# Designing a minibinder against a Chloroflexota single-stranded DNA-binding protein

The surface this binder covers is an exposed strand edge, the turn that follows it, and the neighboring faces of two helices. It belongs to a single-stranded DNA-binding protein from a Chloroflexota bacterium, and the sequence here may be just one domain of it.

Target: MKRHNRVILDGLIQSVRTEVRRVGGEAVPAVHFQIATDAVEKGGVHPAVAYGRLAAEIVIFGEAAAEHNVPVEVTLDGWLRTVWREEAPASTVVAERVVFHLPSEVRAAAVARLSALLNGEGGSHATG

Starting binder, 92 residues: SIEEIKARLERLVAEAGPLNSLADLFWLIYFLFKLLDEEAEESEDSEFDEDDDAVITIVRNPKTGSFTITFESKNEDSEFSQLVRYFLSLIQ

Folding the sequences together gives this model.
């Protein structure tokens, strides 16, 4: 791409909504969320989406943080995508990388859960 | 056959056991779609494809731990949509 489209945001993940989409016969895991970089009245809440493994990470790390009653503080790296709704365009941040700033005990719990899912439920391959 | 697919869905729910976390439910729904797509590929009839775009959304109430699951489908009359609704009836 000849022009730059990059967003780097530091903030809190909130309002997580998970989904699994079927598009063209493919199952696509996704997480829609908001990243709060400032108060809402200052325009500091931004819609975002993550796909695939990153979506799974957000779900898992978010659950670990909730279990320990800590906020989900992150640095998000991504790009802006136009979403056309009716006649008004809107922007959503498409996350490509997320760094979770969580206490070590919370991070360890999240990593353990992610490893268990990858080895137990997502680690085996079905022939087909 | 539809009955064989329903039986596979029932086994998937039974093997999942209690759904205690968002991650577990998220992966169960992912496997549902993979199972249905696998069945469509093995069938000479591809009525599961084109215009069968759909989404299942999962939201957890952080105060109660309750899950809200919604299903939206472009073609609600399709066999795919009917099977998804059947599956969701098993877990709710």
């Amino acid at each position: 791409m000849k022009r730059h489209n990059r967003v780097i945001l530091d903030g809190l993940i909130q309002s997580v909504r998970t989904e699994v989409r079927r598009v063209g016969g493919e199952a696509v895991p996704a997480v829609h969320f908001q990243i709060a970089t400032d108060a809402v009245e200052k325009g500091g809440v931004h819609p975002a989406v993550a796909y695939g493994r990153l979506a799974a990470e957000i779900v898992i790390f978010g659950e670990a943080a909730a279990e320990h009653n800590v906020p989900v503080e992150v640095t998000l790296d991504g790009w802006l995508r136009t979403v056309w709704r009716e006649e008004a365009p809107a922007s959503t941040v498409v996350a490509e990388r997320v760094v979770f700033h969580l206490p070590s005990e919370v991070r360890a719990a999240a990593v353990a859960r992610l490893s268990a899912l990858l080895n137990g439920e997502g680690g085996s391959h079905a022939t087909g | 056959s539809i009955e064989e697919i329903k039986a596979r869905l029932e086994r998937l729910v039974a093997e999942a056991g209690p759904l205690n976390s968002l991650a577990d439910l998220f992966w169960l729904i992912y496997f549902l779609f993979k199972l249905l797509d696998e069945e469509a590929e093995e069938s000479e009839d591809s009525e599961f494809d084109e215009d069968d775009d759909a989404v299942i959304t999962i939201v957890r109430n952080p105060k109660t731990g309750s899950f809200t699951i919604t299903f939206e489908s472009k073609n609600e009359d399709s066999e795919f949509s009917q099977l998804v609704r059947y599956f969701l009836s098993l877990i709710q």

Every structure and binding outcome below comes from a prediction model, and nothing is measured at the bench.

At the start, the binder's first strand pairs with the target's through backbone hydrogen bonds: binder A54, I56 and I58 meet target R22, V20 and T18. The binder's second helix lies alongside, covering target V20, A27 and P29 and reaching the charged target residues E63, R113 and E121. Mutations always refer to the binder, and each mutant is compared with the running best, initially the starting design.

## F31S + F80K

With F31S + F80K, predicted binding is weaker, and the starting design stays. Binder F31, in the second helix, rests against target E121, a contact serine gives up. Binder F80, in the fourth helix, lies against target R22. Lysine still reaches that arginine but brings a positive charge close to it. Repulsion is a plausible cost, though the two mutations cannot be separated.

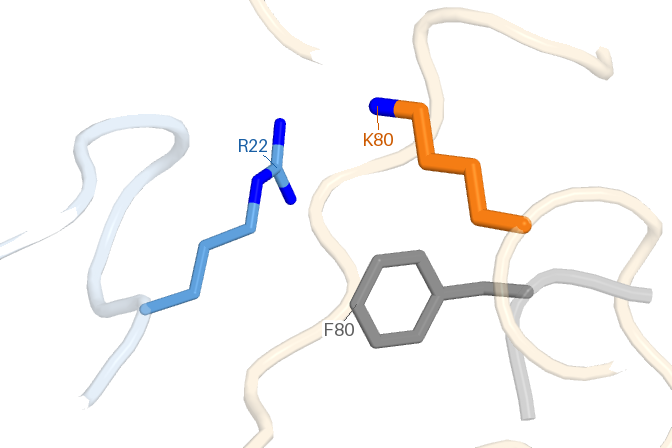
F80K beside target R22, with the old side chain in gray, the new one in orange and target residues in blue. Each close-up shows one of several predicted models, with close polar atoms joined by dashes; the text goes by what most predictions agree on, which may be fewer bonds.

## D37N

D37N strengthens predicted binding and becomes the running best. The aspartate, in the second helix, forms a salt bridge with target R22 and touches target G25. Asparagine keeps a hydrogen bond to the arginine and adds one to the glycine's backbone. Its amide can donate as well as accept, which probably suits this turn better than a carboxylate that only accepts.

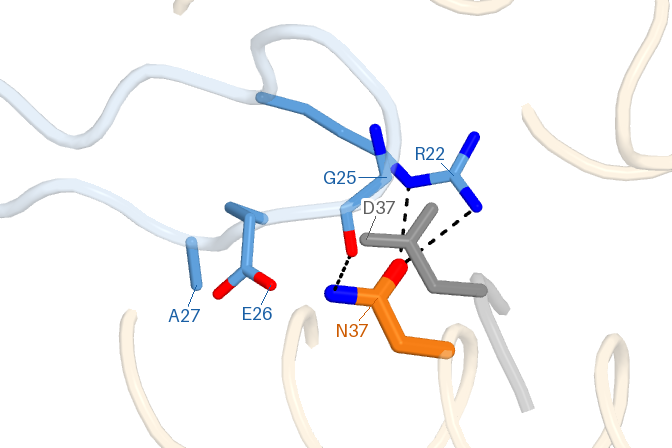
D37N with target R22, G25, E26 and A27.

## L22Q + K34S + F80Y

Predicted binding falls sharply for L22Q + K34S + F80Y, so the mutant is dropped. Binder L22, at the start of the second helix, sits against target T18, V59 and E63. Glutamine keeps the T18 contact and the backbone bond to E63 but leaves V59, as does binder F26. Serine at 34 loses a salt bridge to target E121, while tyrosine at 80 still lies against target R22. Lost hydrophobic cover and a lost charge pair could both contribute, and new bonds from binder D51 and D52 do not make up the difference.

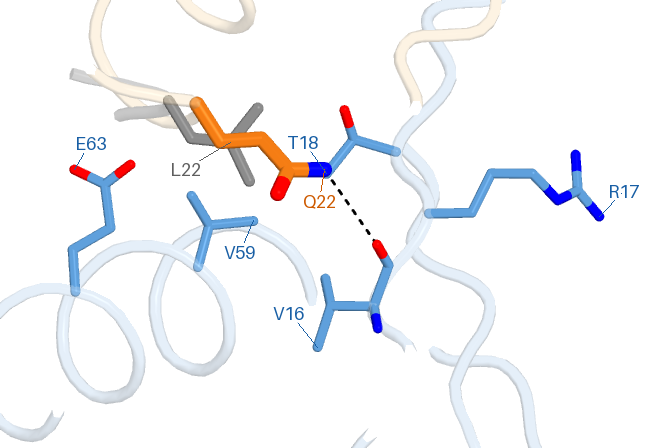
L22Q with target V16, R17, T18, V59 and E63.

## E50D

E50D leaves predicted binding about the same and is not kept. Neither acid at this third-helix position makes lasting contact with the target, so shortening the side chain has little to disturb.

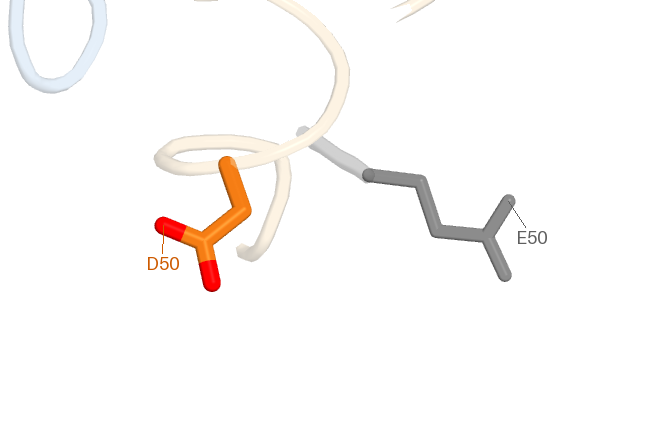
E50D, with the old binder laid onto the new pose and no target residue close enough to draw.

## V55Y + I58R

V55Y + I58R makes predicted binding much weaker and is discarded. Both positions are in the pairing strand, where binder V55 lies against target E19 and R21 and binder I58 hydrogen-bonds to target T18. The model cannot place the mutant with confidence, so there are no new contacts to interpret. A bulky ring or a long charged side chain may disturb the pairing or the binder's fold.

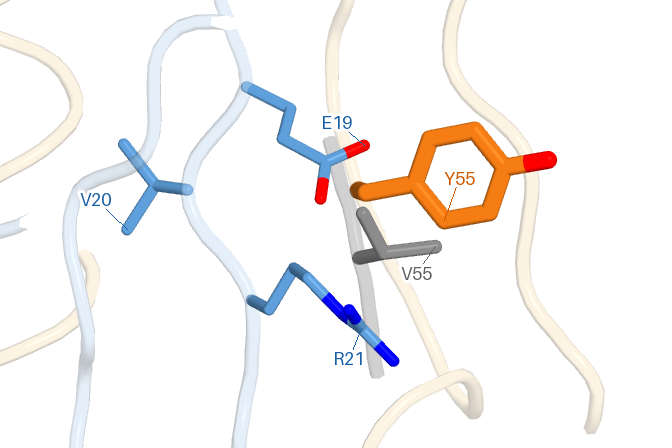
V55Y with target E19, V20 and R21.

## S21G + F26Y + K34A

The combination S21G + F26Y + K34A gives weaker predicted binding, leaving the running best unchanged. Binder S21, just before the second helix, hydrogen-bonds to target E63 and R113, whereas glycine only grazes E63. Binder F26 occupies a largely nonpolar patch of target T18, V20, P29, A55, A56 and V59, and tyrosine keeps all of these except A55. Alanine at 34 removes the salt bridge to target E121. Each mutation gives something up, so none can be singled out.

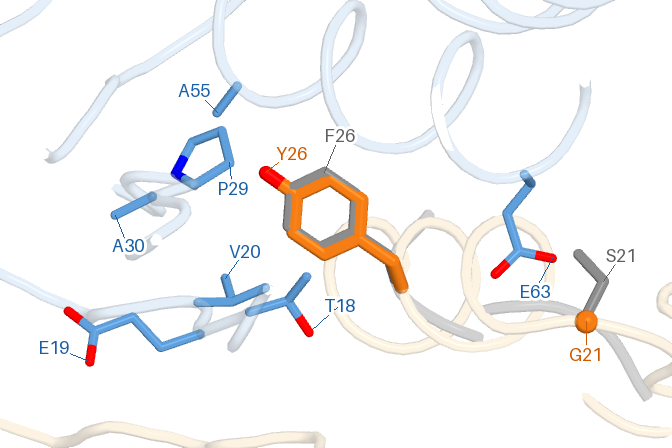
F26Y and S21G with target T18, V20, P29, A55 and E63.

## D53Y

D53Y weakens predicted binding and is set aside. The aspartate, at the start of the pairing strand, only brushes target R22, V23 and G24, and tyrosine likewise skims target R21 and R22. Binder N37, D49 and D51 actually gain contacts with target R22, so the contacts do not explain the decline. Removing a negative charge near these arginines is one possibility.

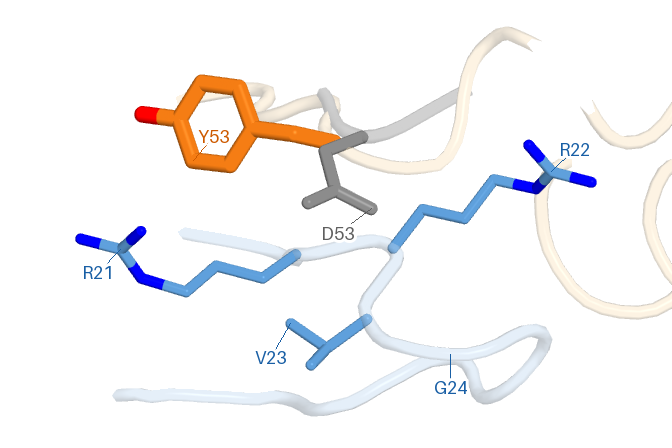
D53Y with target R21, R22, V23 and G24.

## F33Y

For F33Y, predicted binding is weaker, and phenylalanine stays. This second-helix ring lies across target V20, R21, R22 and A27. Tyrosine keeps those contacts and adds a hydrogen bond to the backbone of target V20. That residue also takes part in the strand pairing, so the hydroxyl may crowd it, or may cost more to strip of water than the bond repays.

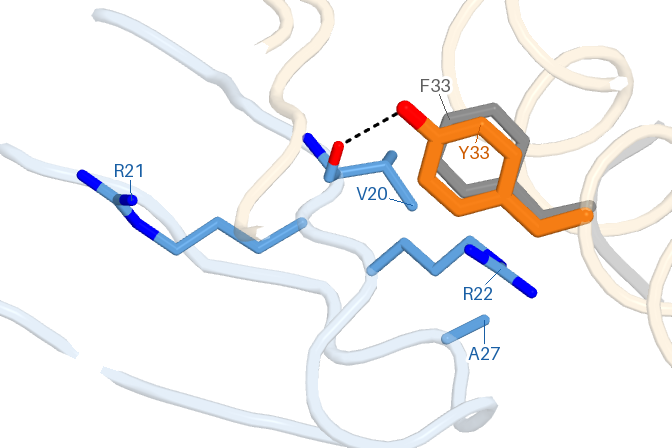
F33Y with target V20, R21, R22 and A27.

## N37Y

N37Y also comes out with weaker predicted binding, so asparagine is retained. Tyrosine still touches target G25 but loses the hydrogen bonds to that glycine's backbone and to target R22. A salt bridge appears between binder R60 and target E63 without rescuing the mutant. Together with D37N, this suggests the turn favors a compact amide.

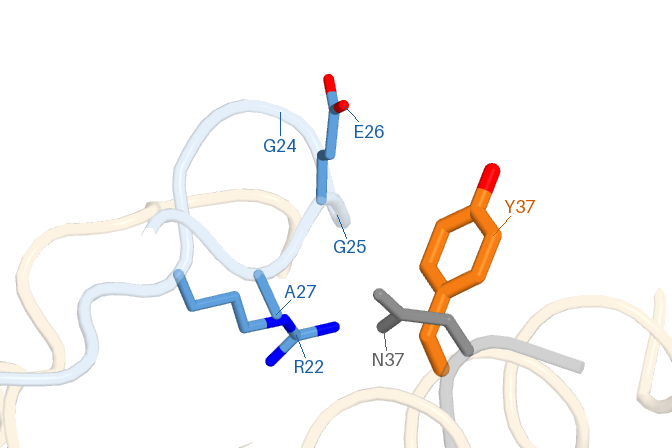
N37Y with target R22, G24, G25, E26 and A27.

## F26L + N37Y + I58L

Predicted binding is far weaker with F26L + N37Y + I58L, and none of them is kept. Leucine at 26 reaches only target T18, abandoning the rest of the nonpolar patch. Tyrosine at 37 again loses its hydrogen bonds. Leucine at 58 preserves the backbone pairing with target T18 and rests against it, though another bond to that threonine goes, as does binder L22's contact with it. The drop exceeds that of N37Y alone, which implicates the leucines, and the vacated patch is the likelier cause.

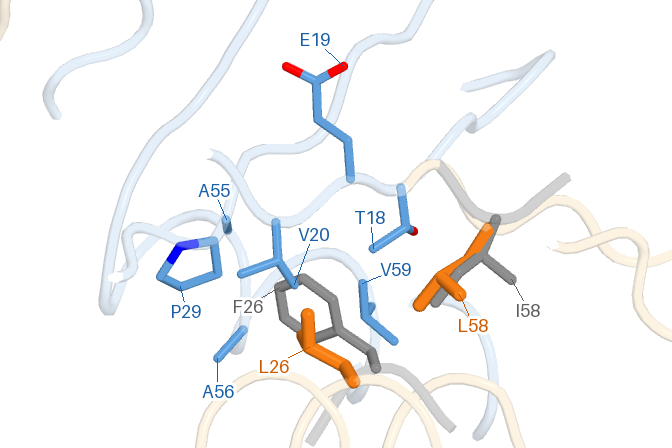
F26L and I58L with target T18, V20, P29, A55, A56 and V59.

## L22K + K34Q + D52S

L22K + K34Q + D52S brings a large loss of predicted binding and is not carried forward. Lysine at 22 still reaches target T18 and V59 and keeps its backbone bond to target E63, but puts a charge beside a nonpolar surface. Glutamine at 34 loses the salt bridge to target E121 and merely grazes target A27. In the loop before the strand, position 52 trades a backbone bond to target R22 for a hydrogen bond to target R21. Binder V59 also leaves target R17. The resemblance to the L22Q mutant casts suspicion on positions 22 and 34 without isolating either.

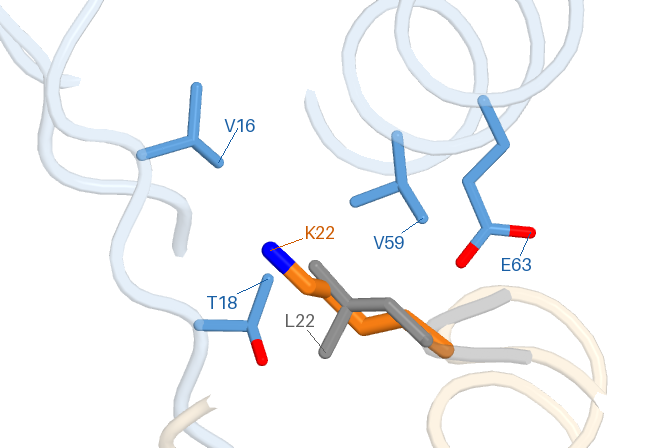
L22K with target V16, T18, V59 and E63.

## A23T + R60Q

With A23T + R60Q, predicted binding is stronger, and both enter the running best. Binder A23, early in the second helix, offers only a backbone bond to target E63. Threonine keeps it, adds a side-chain hydrogen bond to the same glutamate and nestles against target I60 and R113. A hydroxyl and a methyl seem well matched to this partly polar spot, even though binder L22 leaves target T18 and binder F26 leaves target A55. Position 60, in the strand, has no persistent contact before or after. The contacts point to threonine, but it is never tested alone.

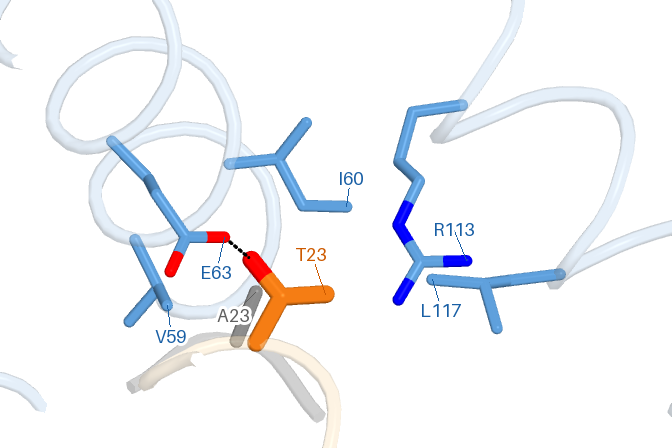
A23T with target V59, I60, E63, R113 and L117.

## S21N

S21N makes no real difference to predicted binding, so serine remains. In the current running best, serine only brushes target E63 and R113. Asparagine hydrogen-bonds to R113, and the backbone of binder D49 gains a bond to target R22. Exposed bonds like these may merely replace bonds to water.

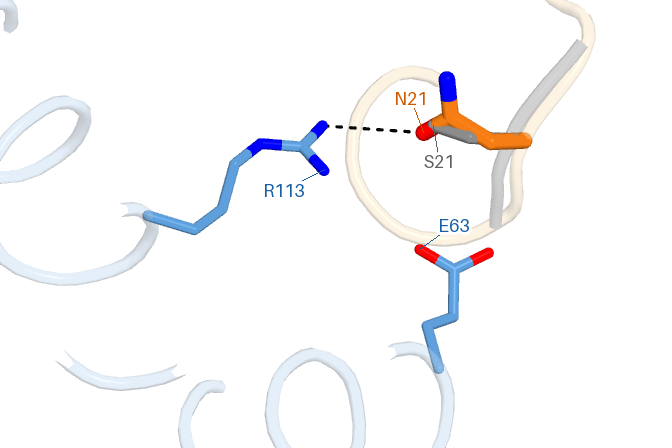
S21N with target E63 and R113.

## I56V

Predicted binding is stronger with I56V, which joins the running best. Both residues make the same backbone pairing with target V20, and the only gain is a hydrogen bond from binder S21 to target E63. Valine keeps the branched shape that suits strands, and its smaller size may let the binder settle better, but the contacts offer little explanation.

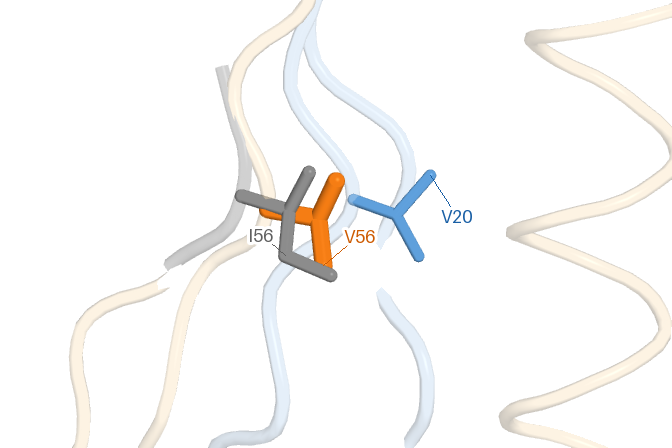
I56V with target V20.

## F26Y + T57Y

F26Y + T57Y leaves predicted binding much weaker and is dropped. Tyrosine at 26 hydrogen-bonds to the backbone of target A30 but loses target A56. In the strand, binder T57 touches target R17 and E19, while tyrosine touches only E19. Both mutants containing F26Y decline, consistent with a hydroxyl fitting the nonpolar patch poorly, though other mutations accompany it each time.

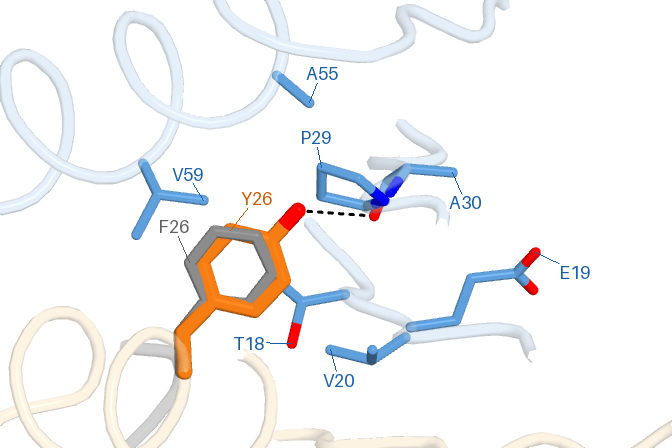
F26Y with target T18, V20, P29, A30, A55 and V59.

## E4K + F31Q + D49T

E4K + F31Q + D49T yields stronger predicted binding, and all three are carried forward. Position 4, in the first helix, stays clear of the target. Glutamine at 31 gives up phenylalanine's contact with target E121, and position 49, in the third helix, only grazes target R22 either way.

Elsewhere, binder F26, F33 and D51 gain contacts with target A55, A27 and R22 respectively, while binder S21, D52 and D53 lose hydrogen bonds. This reshuffling does not identify a cause. It does show that the ring at 31 is dispensable here, making F80K the likelier culprit in the first mutant.

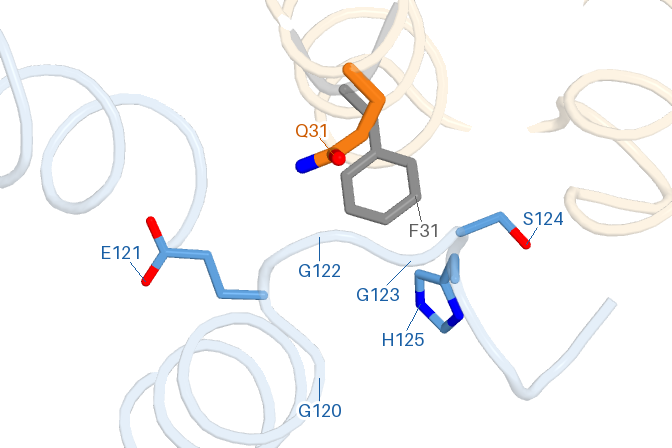
F31Q with target G120, E121, G122, G123, S124 and H125.

## A54F

A54F weakens predicted binding, and alanine is kept. Phenylalanine preserves the strand's backbone bond to target R22 and adds contact with that arginine. However, binder D51 loses its bond to target R22 and binder D52 its bond to target G24, suggesting that the ring displaces the neighboring loop.

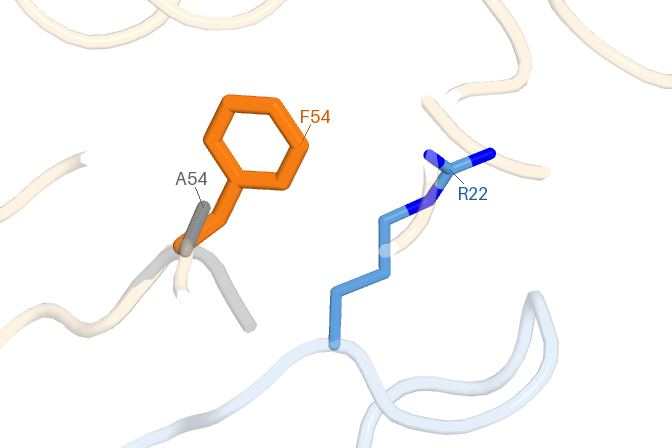
A54F with target R22.

## The best design

The overall best carries E4K + A23T + F31Q + D37N + D49T + I56V + R60Q. Its predicted binding is far stronger than the starting design's, and the interface is modelled with confidence.

Final binder: SIEKIKARLERLVAEAGPLNSLTDLFWLIYQLFKLLNEEAEESEDSEFTEDDDAVVTIVQNPKTGSFTITFESKNEDSEFSQLVRYFLSLIQ

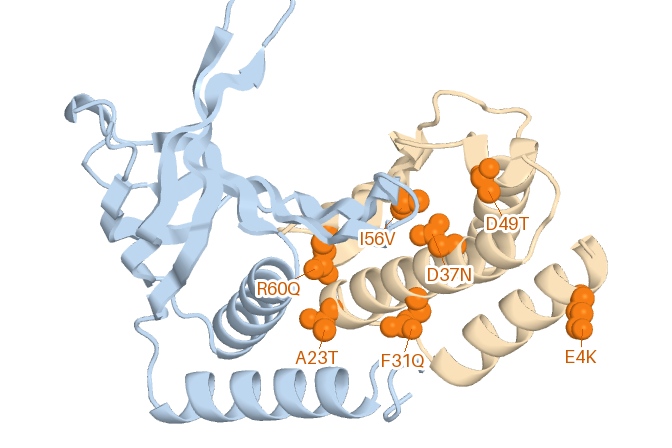
The whole final complex, with the target in pale blue, the binder in pale orange and side chains that differ from the start as orange spheres.

## What this target wants from a binder

The predictions favor a strand whose positions 54, 56 and 58 pair with target R22, V20 and T18. Compact side chains suit it, especially alanine at 54 and valine at 56. Every mutant that puts an aromatic ring into this strand fares worse.

On the helix, they favor nonpolar cover: binder L22 against target T18 and V59, F26 in the patch around target V20 and P29, and F33 across target V20 to R22. Small polar residues suit the edges, with N37 bonding to target R22 and G25, and probably T23 beside target E63. Binder D24 and K34 supply salt bridges to target R113 and E121, although neither is tested alone.

The predictions argue against tyrosine at 33, 37 or 53. Less certainly, they disfavor replacing binder L22, F26 or K34, or putting a positive charge at 80 next to target R22. An added hydrogen bond is not enough by itself, and the clearest case of one helping is asparagine at 37, which keeps its existing partners as well.